Client: The target is a DUF695 domain-containing protein from Nocardioides, possibly just one domain of it: MTAKTPYAPVLRTQADVEAAWRHLINPLGWPEPRLWFMFIGRDGVPFPQLGQIEEMPAEIDAEGSENVATMMGQLVGDMGFDRVAFLLCRPGGGSPGASDRRNAAELYAACRAAPVPVEVIHLATDKDFWPMPMDMVSTEVA

The starting design is a 66-residue minibinder: MTLEEVIEAFREYLRRTREIYEEIRKNKDDEEAVERLEKKLEEVFESFIEKFKKYNYKLRIIPYDV

Where does it sit?

Consultant: Every structure here is computed, and every verdict on binding comes from a predicted interface score rather than a measurement. The binder's first helix covers a hydrophobic patch that includes target Phe37, Phe47, Met71, Leu75 and Met79. Its strand and flanking loops pair backbone to backbone with target Pro48, Leu50, Gln52 and Glu54. Each mutant is made from and compared with the baseline, the best design so far.

Client: Binder Arg15, in the first helix, rests against target Met79. What does Arg15Lys do?

Consultant: The score is about level, so the baseline stays. Lysine also reaches Met79, probably because both side chains offer a long hydrocarbon stem.

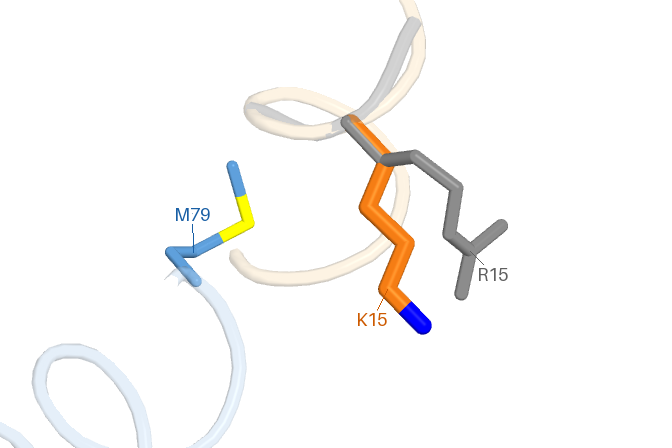
Arg15Lys beside target Met79, with the old side chain gray, the new one orange and target residues blue. These views use one predicted model apiece and draw its polar contacts as dashes; the discussion ignores those that don't recur across predictions.

Client: What about Arg11Gln/Tyr21His/Lys58Gln? In the helix, Arg11 forms a salt bridge with target Asp78, and Tyr21 touches target Phe47, Pro48 and Gln49. Loop residue Lys58 pairs with target Glu54 and touches Glu55.

Consultant: This mutant is far inferior by the score, and it cannot be placed reliably on the target. Losing the salt bridge or the larger ring could matter, but the substitutions cannot be judged separately.

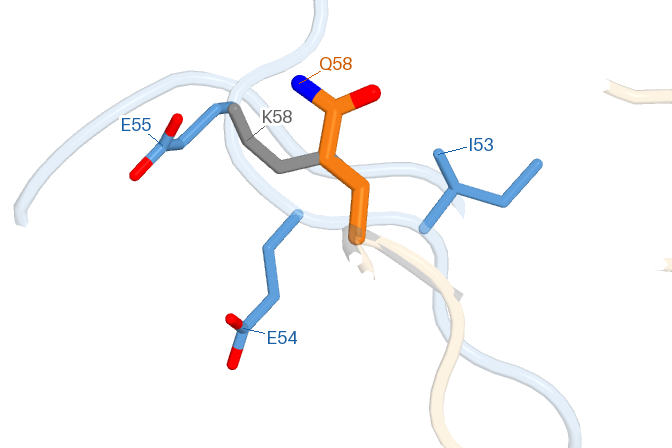
Lys58Gln with target Ile53, Glu54 and Glu55.

Client: And Arg15Lys/Leu59Ile/Asp65Asn? Arg15 meets target Met79, strand residue Leu59 meets target Phe37, and loop residue Asp65 grazes target Pro6.

Consultant: It roughly ties and is not kept. Lys15 retains Met79, Ile59 touches target Phe37 and Met71, and Asn65 hydrogen-bonds to the backbone of target Tyr7. Binder Tyr64 loses Tyr7, so gains and losses may cancel.

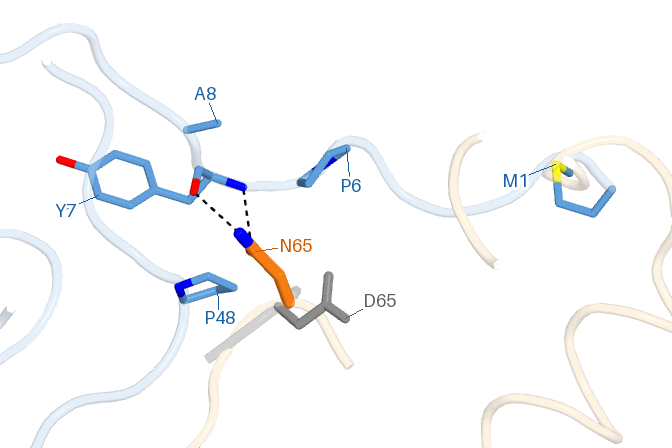
Asp65Asn near target Pro6, Tyr7 and Ala8.

Client: In the strand, Ile62 lies against target Trp36 and pairs with target Leu50. How does Ile62Phe fare?

Consultant: It is superior by the score and becomes the baseline. Phe62 keeps both interactions and adds target Gln52, although binder Arg15 loosens from Met79. The broad aromatic ring probably covers this surface more fully than isoleucine.

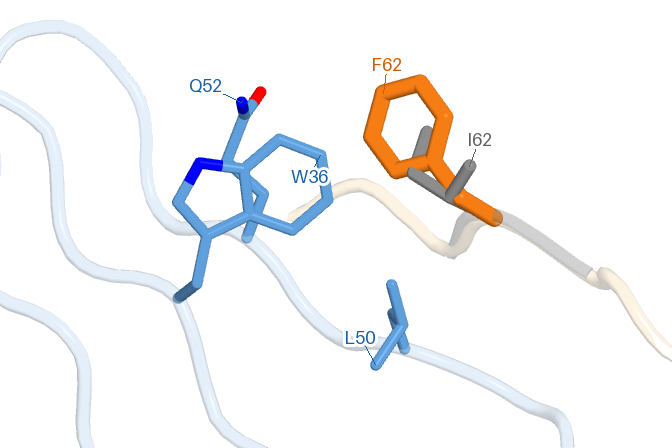
Ile62Phe with target Trp36, Leu50 and Gln52.

Client: What of Arg15Lys/Arg25Glu/Pro63Ile? Arg15 now only brushes target Met79, helix residue Arg25 has no lasting contact, and strand residue Pro63 touches target Gln49.

Consultant: By the score, it is inferior. Lys15 meets Met79, Glu25 stays free and Ile63 keeps Gln49. New hydrogen bonds appear elsewhere, while binder Leu14 loses target Phe39. That lost hydrophobic contact may matter, but no single cause is clear.

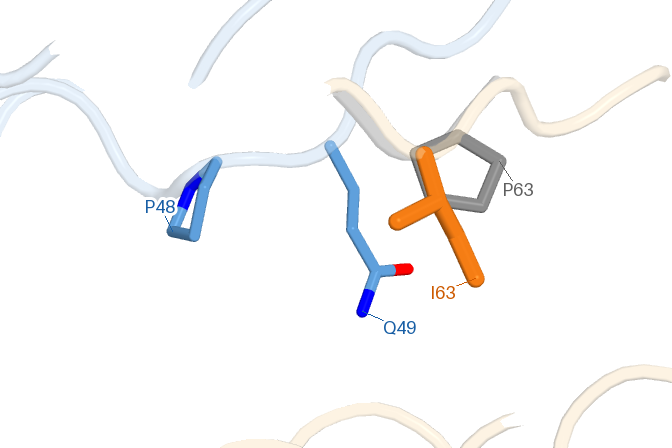
Pro63Ile beside target Pro48 and Gln49.

Client: Leu59 sits against target Phe37. What happens with Leu59Gln?

Consultant: The result is far inferior by the score. Gln59 only skims target Ile53, the binder shifts, and its Lys58 and Arg60 lose their backbone bonds to target Glu54 and Gln52. Since isoleucine is tolerated in an earlier mutant, a hydrophobic side chain here seems to hold the strand in place.

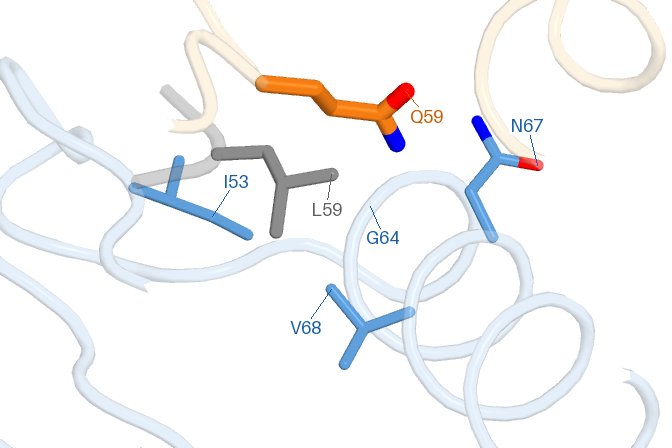
Leu59Gln near target Ile53, Asn67 and Val68, with the old binder overlaid on the new pose.

Client: Helix residue Tyr13 leans on target Gln49 and hydrogen-bonds to it. What does Tyr13Ala give?

Consultant: A design that is inferior by the score. Alanine hardly reaches Gln49, and binder Tyr21 loses its bond to Gln49 and its contact with target Phe47. Binder Thr17 picks up both partners, apparently without making up for the missing side chain.

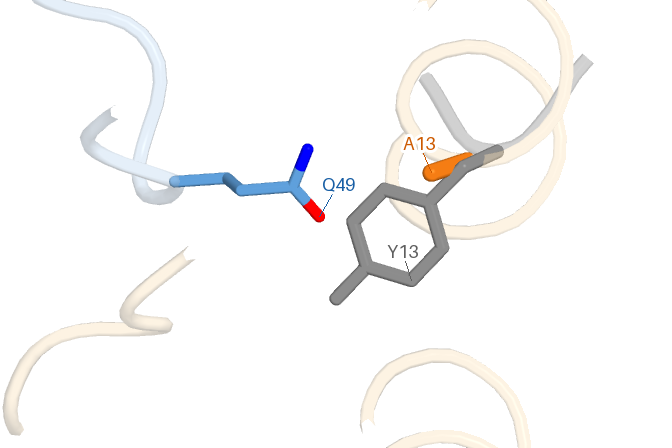
Tyr13Ala beside target Gln49.

Client: Loop residue Tyr57 has no consistent target contact. How about Tyr57Ile?

Consultant: That is inferior by the score. Ile57 reaches target Met71, but the binder moves: Leu59 leaves target Phe37, Arg60 loses its backbone bond to target Gln52, and Asn56 replaces Lys58 in pairing with target Glu54. The new hydrophobic contact may pull the strand out of alignment.

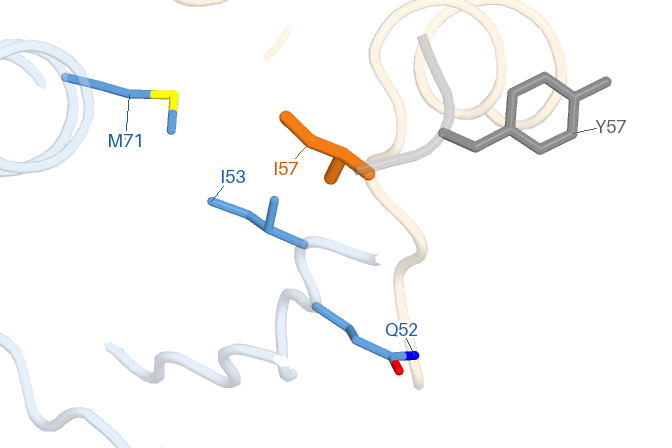
Tyr57Ile with target Gln52, Ile53 and Met71, the old binder superimposed on the new pose.

Client: Consider Ile7Phe/Arg60Ser/Asp65Val. Helix residue Ile7 touches target Met71 and Gln74. Strand residue Arg60 pairs with target Gln52 and forms a salt bridge with Glu54, while Asp65 grazes target Pro6 and Tyr7.

Consultant: The score rates it far inferior, and no dependable binding geometry emerges. Phenylalanine may crowd the target helix, and serine cannot form the salt bridge, but neither effect is isolated.

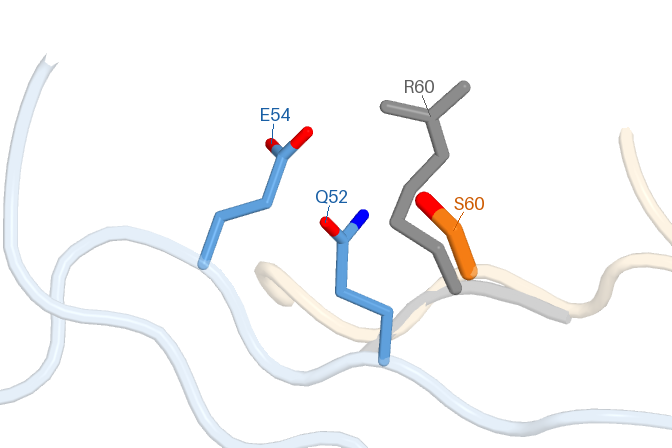
Arg60Ser with target Gln52 and Glu54.

Client: And Arg11Gln/Val34Arg/Tyr64Gln? Arg11 bonds to target Gln74 and Asp78, and Val34, in the second helix, has no regular partner. Loop residue Tyr64 nestles among target Tyr7, Leu24, Pro48 and Leu50.

Consultant: It comes out far inferior by the score, with its placement too uncertain to read contacts. Both mutants containing Arg11Gln behave this way, which hints that the salt bridge matters, though removing the Tyr64 ring could also explain this one.

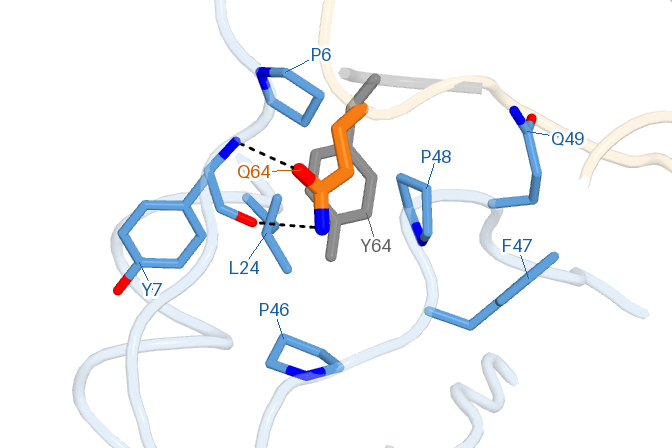
Tyr64Gln among target Tyr7, Leu24 and Pro48.

Client: What about Glu4Gln/Phe10Asn/Pro63Ile? In the first helix, Glu4 has no stable contact and Phe10 touches target Phe37 and Leu75. Pro63 meets target Gln49.

Consultant: This combination is far inferior by the score. Gln4 brushes target Gln74, Asn10 keeps only Leu75, and Ile63 touches Phe37 and Gln49. Binder Arg11 loses its bond to Gln74. Small, polar asparagine probably suits the hydrophobic patch poorly, though Pro63Ile may contribute.

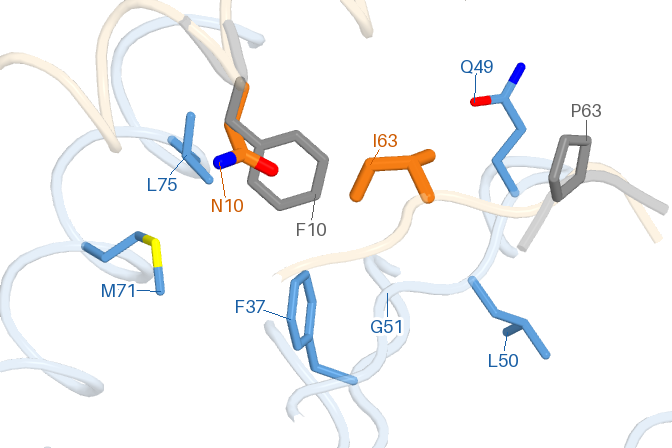
Pro63Ile and Phe10Asn near target Phe37, Gln49 and Leu75, with the old binder overlaid on the new pose.

Client: How does Tyr13Gln/Glu38Lys/Asp65Glu compare? Tyr13 bonds to target Gln49, Glu38 in the second helix skims target Ala3, and Asp65 skims target Pro6 and Tyr7.

Consultant: The score is essentially unchanged, and the baseline stands. Gln13 keeps the hydrogen bond, Lys38 has no steady partner, and Glu65 pairs with the Tyr7 backbone. Binder Tyr21 loses the same contacts as with Tyr13Ala, so glutamine's reach to Gln49 may make the difference, unless the other substitutions compensate.

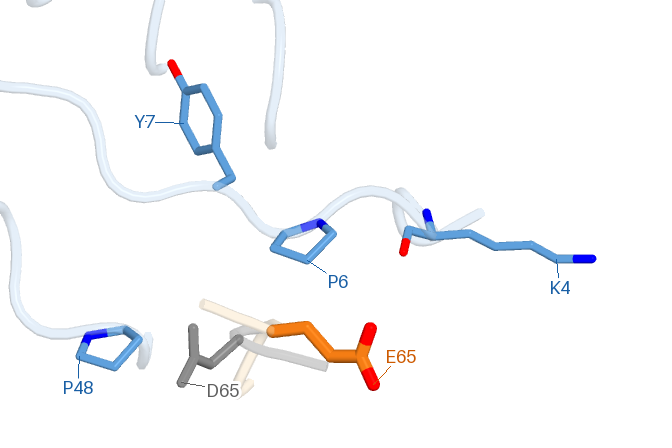
Asp65Glu near target Lys4, Pro6 and Tyr7.

Client: And Glu4Gln/Phe10His/Asn56Asp? Phe10 lies against target Phe37 and Leu75, while neither Glu4 nor loop residue Asn56 has a lasting contact.

Consultant: Superior by the score, it becomes the baseline, with all three substitutions joining Phe62. His10 keeps both partners, Gln4 grazes target Thr70 and Gln74, and Asp56 stays free. Binder Ile7 gains target Leu75, Arg15 regains Met79, and Thr17 hydrogen-bonds to Gln49 in place of Tyr13. Histidine's ring may preserve packing that asparagine cannot, but the gain belongs to the three together.

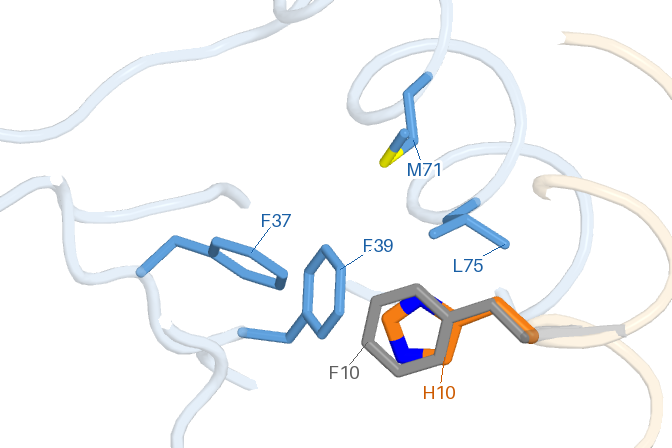
Phe10His among target Phe37, Phe39, Met71 and Leu75.

Client: Tyr13 now touches target Gln49 without that hydrogen bond. What does Tyr13Ala do on this baseline?

Consultant: Here it is far inferior by the score. Ala13 scarcely meets Gln49, binder Tyr21 loses its bond to that residue, and binder Tyr64 loses contact with it. This suggests that a long side chain at position 13 supports the cluster around Gln49 even without bonding to it.

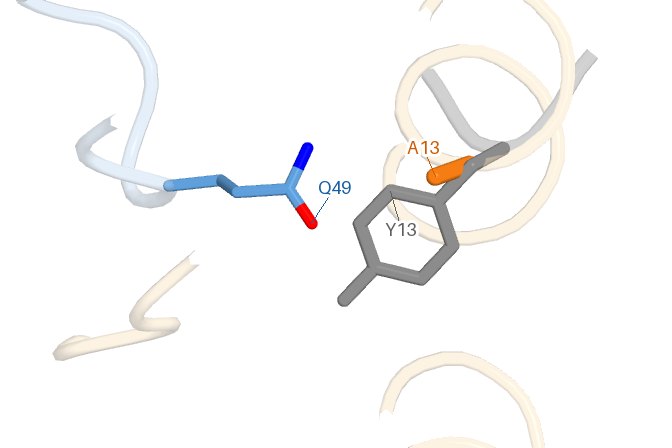
Tyr13Ala and target Gln49.

Client: What about Arg25Glu/Pro63Ile/Tyr64Pro? Arg25 is free, and Pro63 brushes target Pro48 and Gln49. Tyr64 touches target Tyr7, Leu24, Pro48, Gln49 and Leu50, with a backbone bond to Pro48.

Consultant: By the score, this mutant is far inferior. Glu25 stays free and Ile63 meets Gln49. Pro64 keeps Leu24, Pro48 and Leu50 but loses the rest, including the backbone bond, making it a likely cause.

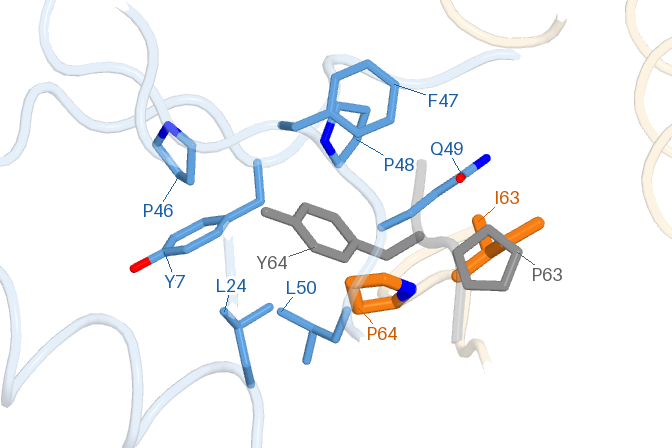
Tyr64Pro and Pro63Ile with target Tyr7, Leu24, Pro48 and Gln49.

Client: And Tyr64Pro alone, starting from those same contacts?

Consultant: It too is far inferior by the score, so this substitution suffices for a large drop. Pro64 touches only target Pro48. Proline lacks both the aromatic ring and a backbone NH to donate a hydrogen bond, and both losses probably count.

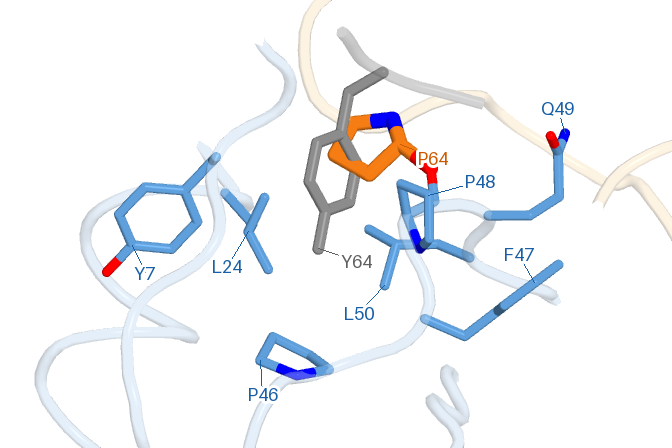
Tyr64Pro among target Tyr7, Leu24, Pro48 and Leu50.

Client: How about Arg15Lys/Pro63Ile/Tyr64Pro? Arg15 rests on target Met79, while Pro63 and Tyr64 sit by target Pro48 and Gln49 as before.

Consultant: The score again marks it far inferior. Lys15 keeps Met79, Ile63 meets Gln49, and Pro64 touches only target Leu24. Added helix contacts with Gln49 apparently cannot offset the proline.

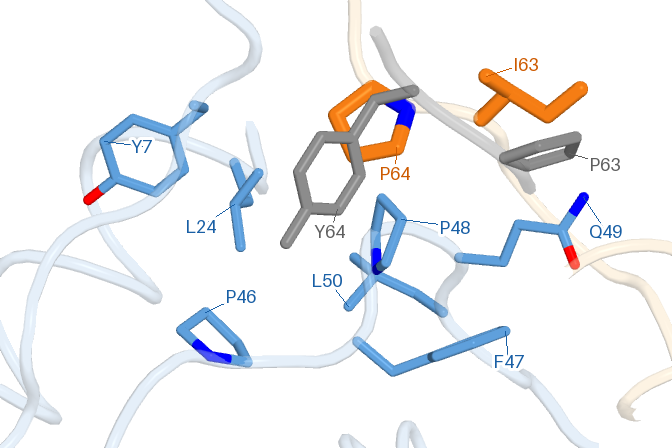
Tyr64Pro and Pro63Ile near target Leu24, Pro48, Gln49 and Leu50.

Client: Which design is best overall?

Consultant: The one carrying Glu4Gln/Phe10His/Asn56Asp/Ile62Phe. It is superior to the start by the score, and its interface is predicted with confidence: MTLQEVIEAHREYLRRTREIYEEIRKNKDDEEAVERLEKKLEEVFESFIEKFKKYDYKLRIFPYDV

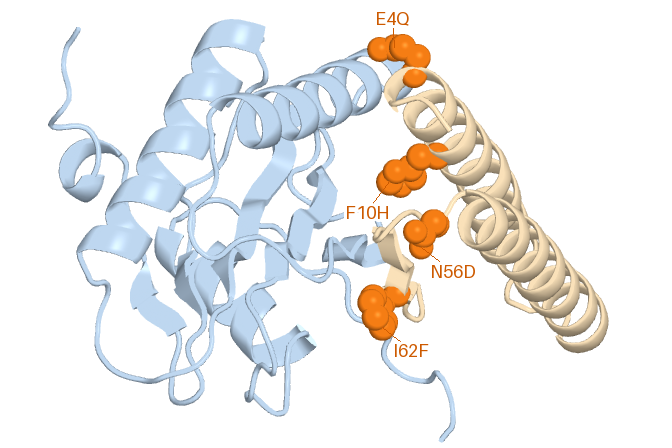
The final complex, with the target pale blue, the binder pale orange and side chains that differ from the start as orange spheres.

Client: So what does this target want from a binder?

Consultant: The predictions favor a strand paired along target Pro48 to Glu54 and anchored by hydrophobic side chains. Single substitutions give the clearest support: leucine at binder position 59 against target Phe37, phenylalanine at 62 over target Trp36 and Gln52, and tyrosine at 64 with its backbone free to bond to target Pro48. Isoleucine also seems acceptable at 59.

On the binder's helix, they favor a ring at 10 against target Phe37 and Leu75, and a side chain at 13 long enough to reach target Gln49. Arginine or lysine serves at 15. The best design also keeps Ile7, Leu14 and Tyr21 on the hydrophobic patch, plus salt bridges from Arg11 and Arg60 to target Asp78 and Glu54, though none of these is tested alone.

They disfavor glutamine at 59, alanine at 13, proline at 64 and isoleucine at 57, where a new contact comes at the apparent expense of the strand pairing.